# Varying an antibody against a Halomonas STAS domain-containing protein

Our target was a STAS domain-containing protein from Halomonas.

Target sequence: MSTLLDRPNVSLAEQPDGLVVSGDLSMNAAADVAAAGVSWLRTTRATSVQFDFSGVDGASSAALSVMFEWLRASQVRQLPVSAIVLSPPLQRLATLAELEPLIAQHSPVQ

Starting antibody Fv, numbered sequentially along each chain: VH: QVQLVQSGAEVKKPGASVKVSCKAFGYTFTDYGIHWVRQAPGQGLEWVGWINPRNGDTNYAQKFQGRVTMTRDTSISTAYMELSRLRSDDTAVYYCARYSIIRRNFDIWGQGTMVTVSS VL: DIQMTQSPSSVSASVGDRVTIACRASESVTFQLNWYQQRPGKAPQLLIYADGELASGVPSRFSGSGSGTDFTLTINSLQPEDFATYYCQQSRRLPLTFGGGTKLEIK

Computed backbone of the complex, before any changes:
């Protein structure tokens, strides 16, 4: 796992088939994390990808925004998204916000 | 309100095929994956495979590869599982279940369809 | 494939008892571990997801704990309707796999 972006409270790392976000994903850092992940998605050799937000602290709406940026980038490249891993706080926020239809519009549903 | 309703019980001979239907009510069919899980009498749960109702993509457990076909008809919100070259150890209740990509679980299950394979 | 091992395969208990059921995965499935309850003759029903989140309508006497490869379902103060079979299930990787089940019987 290689680091793509390292900020004081948040990091983005690559895996062969995905992206891993860890820490406190603030609004200030979200644009940089999103852009770094989009850049990786444009050049990856993976045939499918996973997005792992399980290490994101709390119920960060910025994390969900980053997730949608990456879903859009993956859709542009026709790159299947095989998993989105959310921590329980993020699962609760996404469920409350009724995001299932929006995710289905941007990625294959499993 | 939200439910999956499956077709009725089937009795088949070895070598035949069976096609089970699963109709969705009360939600947008193309927003959730449909998975199939079977349970032989007195046994546990066994994943058969899934279909993406939006685009028709499938993935099957290796044990069923080459014998199972999953399809859907979005105009009637219905998923199908067809199992061919049936043998007696295919006797089971076959369930369809809705899969949430956010929560990654089976939150709604059909009532099950008993498929009996006997000579 | 991720193998799921449940223990015990069956347990006898009385109304009011506390029961624990163990589930072990062959690799980490943190936040991707679900529990289902299946009453005799019925379809399974979601009980717990994300290792410990109660599904809608599930009584607080049910709880899930654990992380990584080792998980536990606990039922406090058993009720007559809790006598059923319980399955753990992982959603980390296809194929999705279930534990062998634990049948909870009245003593």
């Amino acid at each position: 796992m290689s680091t793509l972006l390292d900020r004081p409270n948040v990091s983005l790392a690559e895996q062969p088939d995905g992206l891993v976000v860890s820490g406190d994903l603030s609004m200030n850092a979200a644009a940089d994390v999103a852009a770094a992940g989009v850049s990786w998605l444009r050049t990856t050799r993976a045939t499918s990808v996973q997005f792992d937000f399980s290490g994101v602290d709390g119920a960060s709406s910025a994390a969900l925004s980053v997730m949608f940026e990456w879903l859009r980038a993956s859709q542009v490249r026709q790159l299947p998204v095989s998993a989105i891993v959310l921590s329980p706080p993020l699962q609760r926020l996404a469920t409350l916000a009724e995001l299932e239809p929006l995710i289905a519009q941007h990625s294959p549903v499993q | 309100q939200v439910q999956l309703v499956q077709s009725g019980a089937e009795v088949k001979k070895p070598g035949a095929s069976v096609k089970v239907s699963c109709k969705a009510f009360g939600y947008t069919f193309t927003d959730y994956g449909i998975h199939w899980v079977r349970q032989a009498p007195g046994q546990g749960l066994e994943w058969v495979g899934w279909i993406n109702p939006r685009n028709g993509d499938t993935n099957y457990a290796q044990k069923f590869q080459g014998r199972v076909t999953m399809t859907r008809d979005t105009s009637i919100s219905t998923a199908y599982m067809e199992l061919s070259r049936l043998r007696s150890d295919d006797t089971a209740v076959y369930y369809c279940a809705r899969y949430s990509i956010i929560r990654r679980n089976f939150d709604i299950w059909g009532q099950g369809t008993m498929v009996t394979v006997s000579s | 494939d991720i193998q799921m091992t449940q223990s015990p395969s069956s347990v006898s208990a009385s109304v009011g008892d506390r029961v624990t059921i163990a589930c072990r995965a062959s690799e980490s499935v943190t936040f991707q571990l679900n529990w289902y309850q299946q009453r005799p003759g019925k379809a399974p029903q979601l009980l717990i997801y994300a290792d410990g989140e109660l599904a809608s309508g599930v009584p607080s006497r049910f709880s899930g704990s654990g992380s990584g490869t080792d998980f536990t379902l606990t039922i406090n103060s058993l009720q007559p309707e809790d006598f059923a079979t319980y399955y753990c299930q992982q959603s980390r990787r296809l194929p999705l796999t279930f534990g062998g089940g634990t049948k909870l019987e009245i003593k």

Every structure and binding outcome here came from computation rather than experiment.

## 1. Heavy D31K

The predicted effect of heavy D31K was a large drop in binding relative to the starting design, our first parent. Heavy Asp31, in CDR-H1, had rested against target Pro101 and Ala104. With a longer, oppositely charged lysine there, the complex could not be modelled reliably, so we had no new contacts to explain the drop.

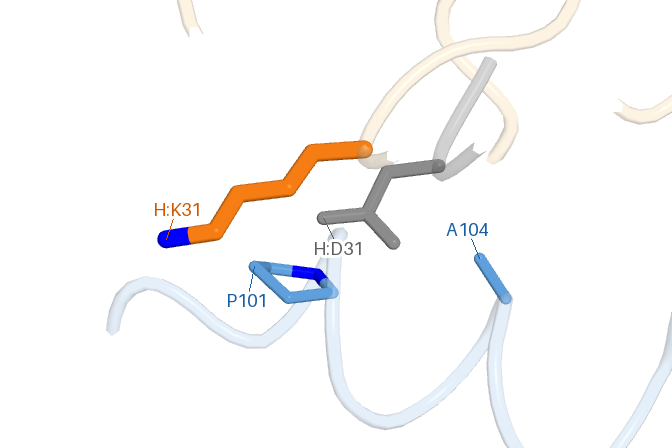
Heavy D31K beside target Pro101 and Ala104, with the old side chain gray, the new one orange and target residues blue. In every panel, a dashed line is a polar contact in that particular model; a bond that most other predictions lack is treated as absent in the text.

## 2. Heavy S100D

Next came heavy S100D, whose predicted binding was far weaker than the parent's. Heavy Ser100, in CDR-H3, had hydrogen-bonded to target Glu100. The variant had no dependable pose, but facing one carboxylate with another plausibly turned that attraction into repulsion.

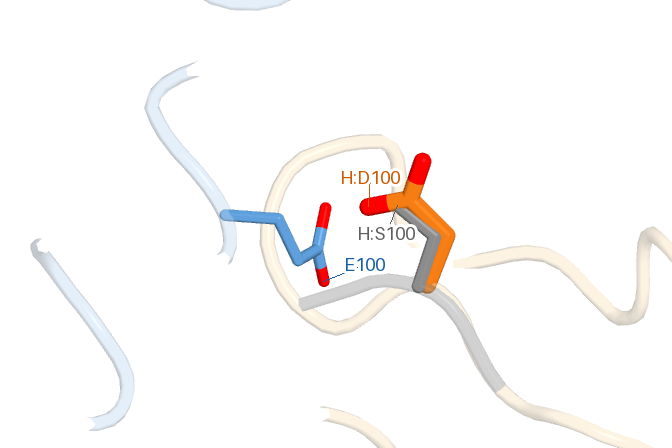
Heavy S100D, laid onto the parent's pose, with target Glu100.

## 3. Heavy I101V

So, heavy I101V versus the parent: the variant was predicted to bind tighter. This CDR-H3 residue kept its backbone hydrogen bond to target Glu100 and its contact with target Ile103, but stopped pressing against the glutamate. Elsewhere, light Leu94 gained contact with target Gln110. Perhaps the smaller hydrophobic side chain fitted more easily beside the acid. This variant became the parent.

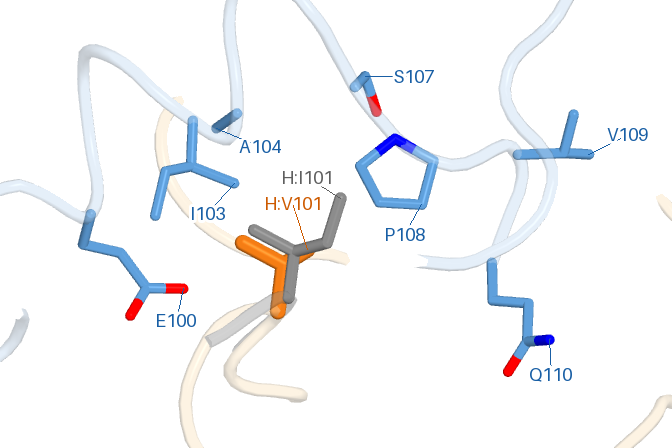
Heavy I101V with target Glu100, Ile103 and nearby residues.

## 4. Heavy R103T

With heavy R103T, predicted binding went up. The CDR-H3 arginine had hydrogen-bonded to target Thr95, whereas threonine only brushed target Gln91 and Thr95. The contacts alone did not explain the gain, though holding a long, flexible arginine in place may have cost more than its bond returned. The mutation was carried forward.

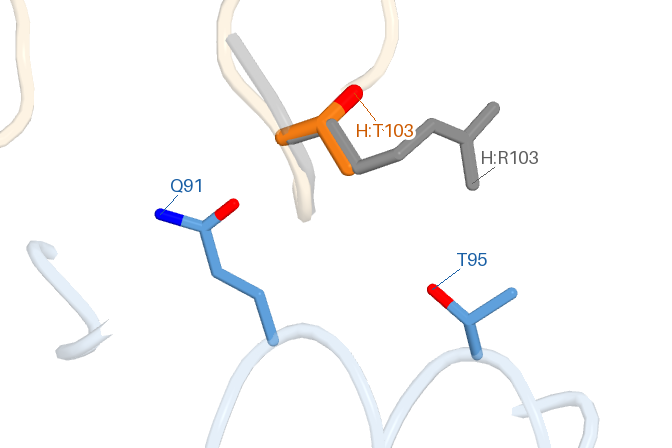
Heavy R103T with target Gln91 and Thr95.

## 5. Heavy R54Y

The effect of heavy R54Y on modelled binding was negative. From CDR-H2, heavy Arg54 had lain along target Ala104 and Gln105 and hydrogen-bonded to the alanine's backbone. Tyrosine retained only the glutamine contact, and heavy Ile102 lost touch with target Leu99. The rigid ring apparently could not reproduce arginine's reach to the backbone.

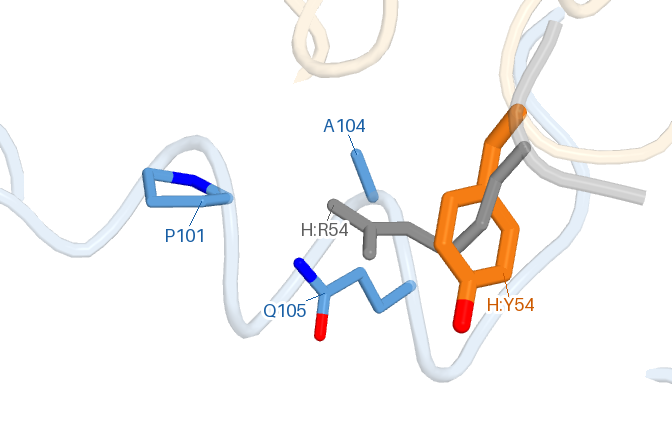
Heavy R54Y with target Pro101, Ala104 and Gln105.

## 6. Heavy I102R + heavy R104V

Introduced together, heavy I102R + heavy R104V were a major setback for predicted binding. In CDR-H3, heavy Ile102 had nestled among target Gln91, Ala94, Leu99, Glu100 and Ile103, while heavy Arg104 had met target Ala83. No trustworthy arrangement emerged for the variant. Putting a charge into that partly hydrophobic patch may have been costly, but either mutation could have done the damage.

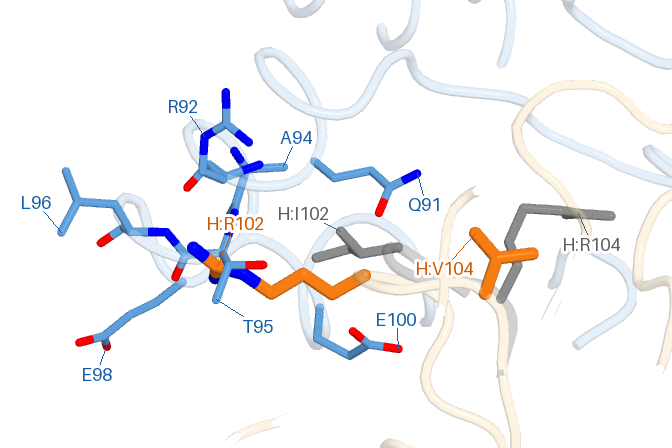
Heavy I102R + heavy R104V, laid onto the parent's pose, with target residues including Gln91, Ala94 and Glu100.

## 7. Heavy V101T

Heavy V101T left predicted target engagement comparable to the parent's. Threonine, similar in shape to valine but more polar, preserved the backbone hydrogen bond to target Glu100 and lost the contact with target Ile103. That suggested the backbone mattered more here than this side-chain contact. The parent kept its valine.

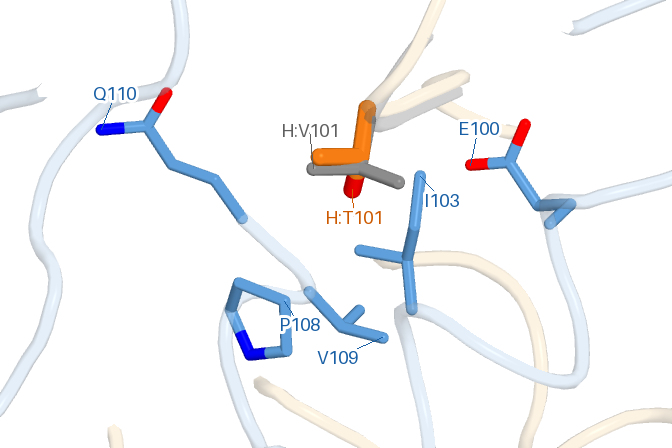
Heavy V101T with target Glu100, Ile103 and Pro108 through Gln110.

## 8. Heavy N52L

For the heavy N52L variant, computed binding was weaker than the parent's. The CDR-H2 asparagine had only grazed target Ser107, Pro108 and Gln110. Leucine settled against target Pro108, but heavy Arg54 no longer leaned on target Ala104. The new hydrophobic contact may have come at the expense of a more useful neighbour.

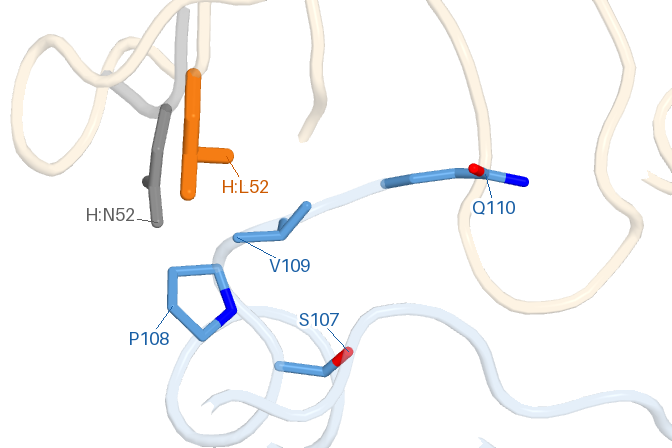
Heavy N52L with target Ser107 through Gln110.

## 9. Light E53I

Now, light E53I against the parent: the variant was expected to bind far more weakly. Light Glu53, in CDR-L2, had touched target Pro88 and formed a salt bridge with target Arg92. Isoleucine touched both but could not pair with the charge, which probably explained the loss. Separately, the antibody's own light Arg92 lost its hydrogen bond to target Gln50.

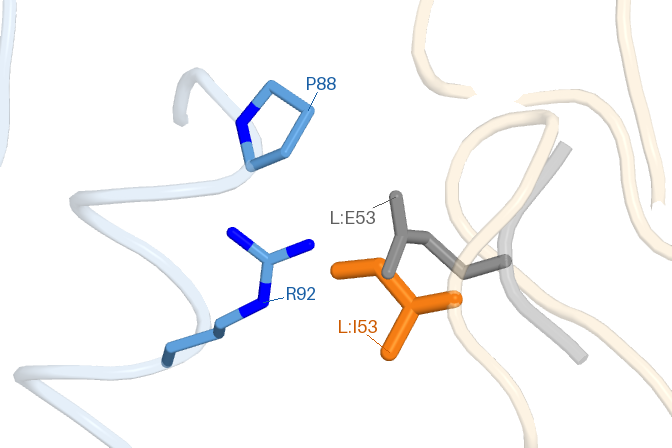
Light E53I with target Pro88 and Arg92.

## 10. Light F31Y + light R92K

With light F31Y + light R92K, modelled binding rose. In CDR-L1, tyrosine preserved phenylalanine's contacts with target Ser54, Ser87 and Pro88. In CDR-L3, lysine gave up arginine's hydrogen bond to target Gln50 and found no lasting partner on the target. Meanwhile, heavy Tyr99 gained a hydrogen bond to target Gln110.

A ring bearing a hydroxyl might suit a surface of proline and serines, but neither mutation was tried alone, so neither could take the credit. Both entered the parent.

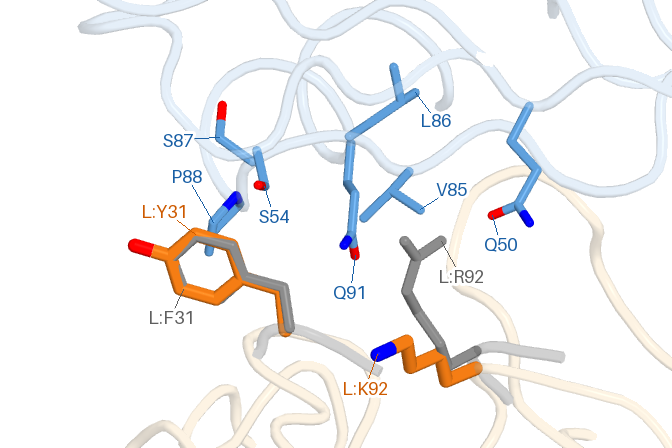
Light F31Y + light R92K with target residues including Gln50, Ser54, Ser87 and Pro88.

## 11. Heavy T30M + heavy R54Q

Heavy T30M + heavy R54Q had a negative effect on predicted binding. In CDR-H1, methionine lost threonine's faint contact with target Ala104. Heavy Gln54 only skimmed target Ala104 and Gln105, without arginine's bond to the backbone. Hydrogen bonds from heavy Tyr99 to target Gln110 and from heavy Arg104 to the target Ile84 backbone also disappeared. This echoed heavy R54Y, although methionine may have contributed.

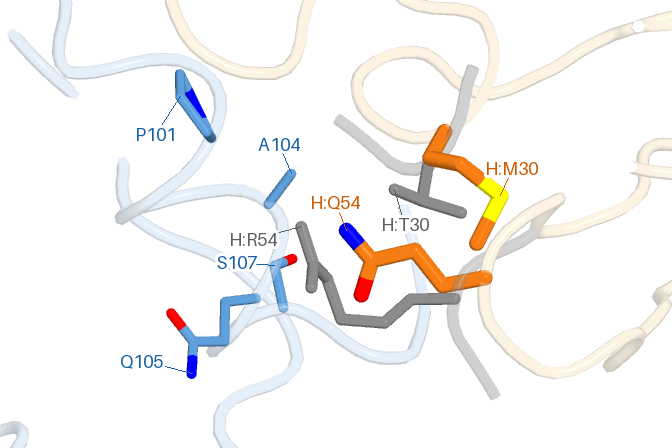
Heavy T30M + heavy R54Q with target Pro101, Ala104, Gln105 and Ser107.

## 12. Heavy D31M

Placed in the parent, heavy D31M was a severe setback for computed binding. Methionine still met target Pro101, as aspartate had, while heavy Arg54 stopped resting on target Ala104. Those modest changes hardly explained so large a fall. Since neutral methionine and positive lysine both fared badly, the position seemed to favor aspartate's short length, its negative charge, or both.

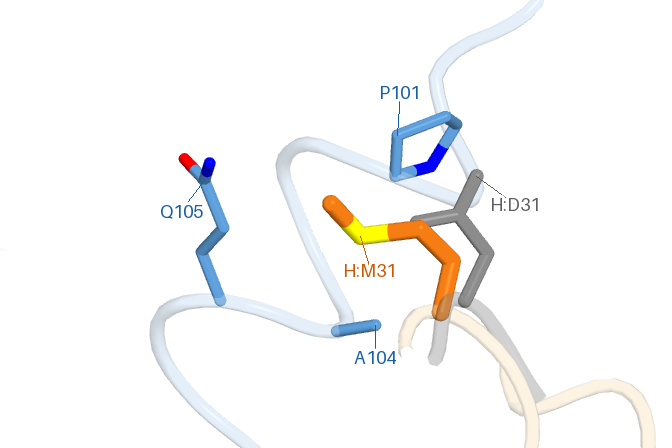
Heavy D31M with target Pro101, Ala104 and Gln105.

## 13. Heavy I102V + light Q32E

Heavy I102V + light Q32E sharply reduced predicted engagement relative to the parent. Valine held on to target Gln91 and Glu100 but lost target Ala94, Leu99 and Ile103. In CDR-L1, glutamate abandoned glutamine's contact with target Val85, a nonpolar neighbour poorly suited to a charge.

Further away, heavy His35 gained a hydrogen bond to the target Gln110 backbone, while heavy Tyr99 lost its bond to that residue and heavy Arg54 loosened. Lost packing at either mutated site could have contributed.

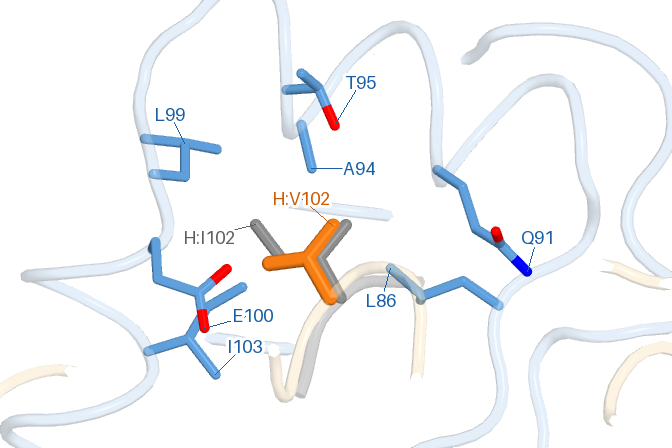
Heavy I102V with target residues including Gln91, Ala94, Leu99 and Ile103.

## 14. Heavy D31R + heavy Y32K

Then came heavy D31R + heavy Y32K, with modelled binding far below the parent's. These CDR-H1 positions still touched target Pro101 and Glu100, respectively. However, heavy Arg54 lost its hold on target Ala104 and Gln105, including the hydrogen bond. Adding positive charge near a target glutamate did not pay off here, perhaps because it unsettled that arginine.

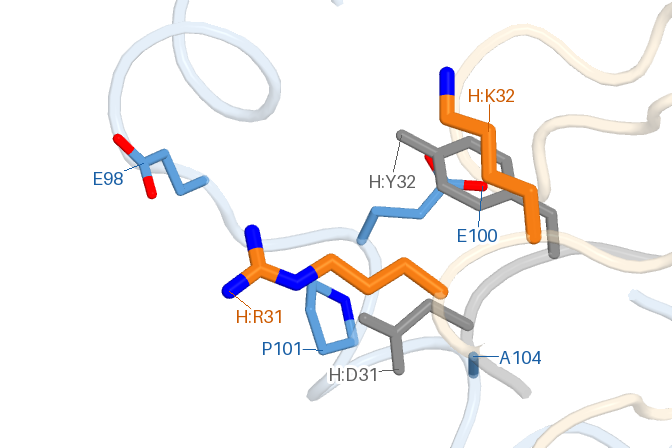
Heavy D31R + heavy Y32K with target Glu98, Glu100, Pro101 and Ala104.

## 15. Heavy R104E

So, heavy R104E versus the parent: the variant was predicted to bind much more weakly. In this parent, heavy Arg104 hydrogen-bonded to target Gln110 and to the backbone of target Ile84. Glutamate scarcely reached that isoleucine, and heavy Arg54 also let go of target Ala104. The likely reason was that a carboxylate could not replace arginine as a hydrogen-bond donor.

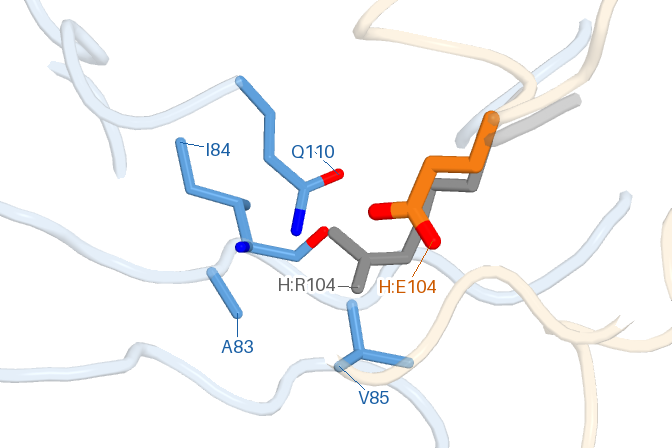
Heavy R104E with target Ala83, Ile84, Val85 and Gln110.

## 16. Heavy I102V

With heavy I102V alone, predicted binding went down. Valine again kept target Gln91 and Glu100 while losing target Ala94, Leu99 and Ile103, and heavy Arg54 released target Ala104. Isoleucine's extra carbon seemed necessary to fill the hydrophobic patch. The decline was milder than in variant 13, suggesting that light Q32E had added harm of its own.

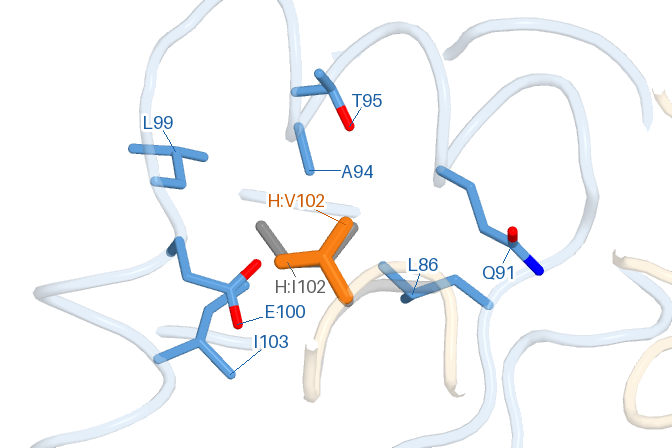
Heavy I102V with target residues including Ala94, Leu99, Glu100 and Ile103.

## 17. Heavy Y32D + light Y31L

The computed effect of heavy Y32D + light Y31L on binding was strongly negative. Heavy Asp32 lost tyrosine's contact with target Glu100, possibly through charge repulsion. Light Leu31 kept target Ser54 and Pro88 but lost target Ser87. The antibody also shifted on the target, and the losses included heavy Trp50's contact with target Val109 and heavy Arg54's bond to target Ala104. Both rings may have helped set the pose, though their roles could not be separated.

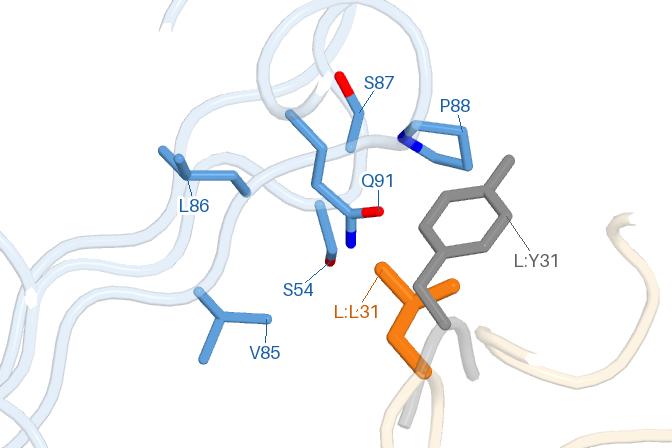
Light Y31L with target residues including Ser54, Ser87 and Pro88.

## What this target wanted from a binder

The best design was variant 10, carrying heavy I101V + heavy R103T + light F31Y + light R92K. Its interface was modelled with confidence, and its predicted binding was far better than the starting design's.

Final sequence: VH: QVQLVQSGAEVKKPGASVKVSCKAFGYTFTDYGIHWVRQAPGQGLEWVGWINPRNGDTNYAQKFQGRVTMTRDTSISTAYMELSRLRSDDTAVYYCARYSVITRNFDIWGQGTMVTVSS VL: DIQMTQSPSSVSASVGDRVTIACRASESVTYQLNWYQQRPGKAPQLLIYADGELASGVPSRFSGSGSGTDFTLTINSLQPEDFATYYCQQSKRLPLTFGGGTKLEIK

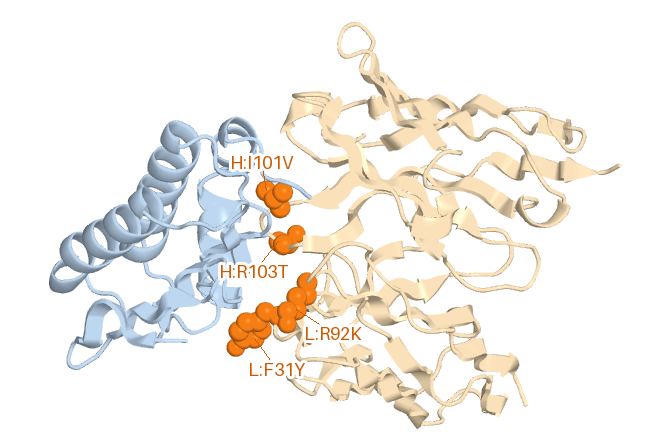
The final complex, with the target pale blue, the antibody pale orange and side chains that differ from the start as orange spheres.

At the centre, the predictions favored a hydrophobic side chain large enough to reach target Ala94, Leu99 and Ile103, as heavy Ile102 did. Beside it, target Glu100 was best served by uncharged partners: hydrogen bonds from heavy Ser100 and the heavy Val101 backbone, and the ring of heavy Tyr32. Smaller side chains did well at heavy 101, with valine or threonine, and at heavy 103, with threonine.

Around that centre, they favored long hydrogen-bond donors, heavy Arg54 and Arg104, for the target backbone at Ala104 and Ile84, and an acid, light Glu53, opposite target Arg92. They also favored keeping the short, acidic heavy Asp31 and probably the neutral light Gln32. Aromatics completed the modelled interface, with light Tyr31 against target Pro88, and heavy Trp50 and Tyr99, neither of them varied, at target Gln110.

The predictions argued against placing acids beside target Glu100, shortening heavy Ile102, replacing heavy Asp31 or putting leucine at heavy 52. They also disfavored giving up the salt bridge or the bonds to the target backbone, even when the replacement still touched the target.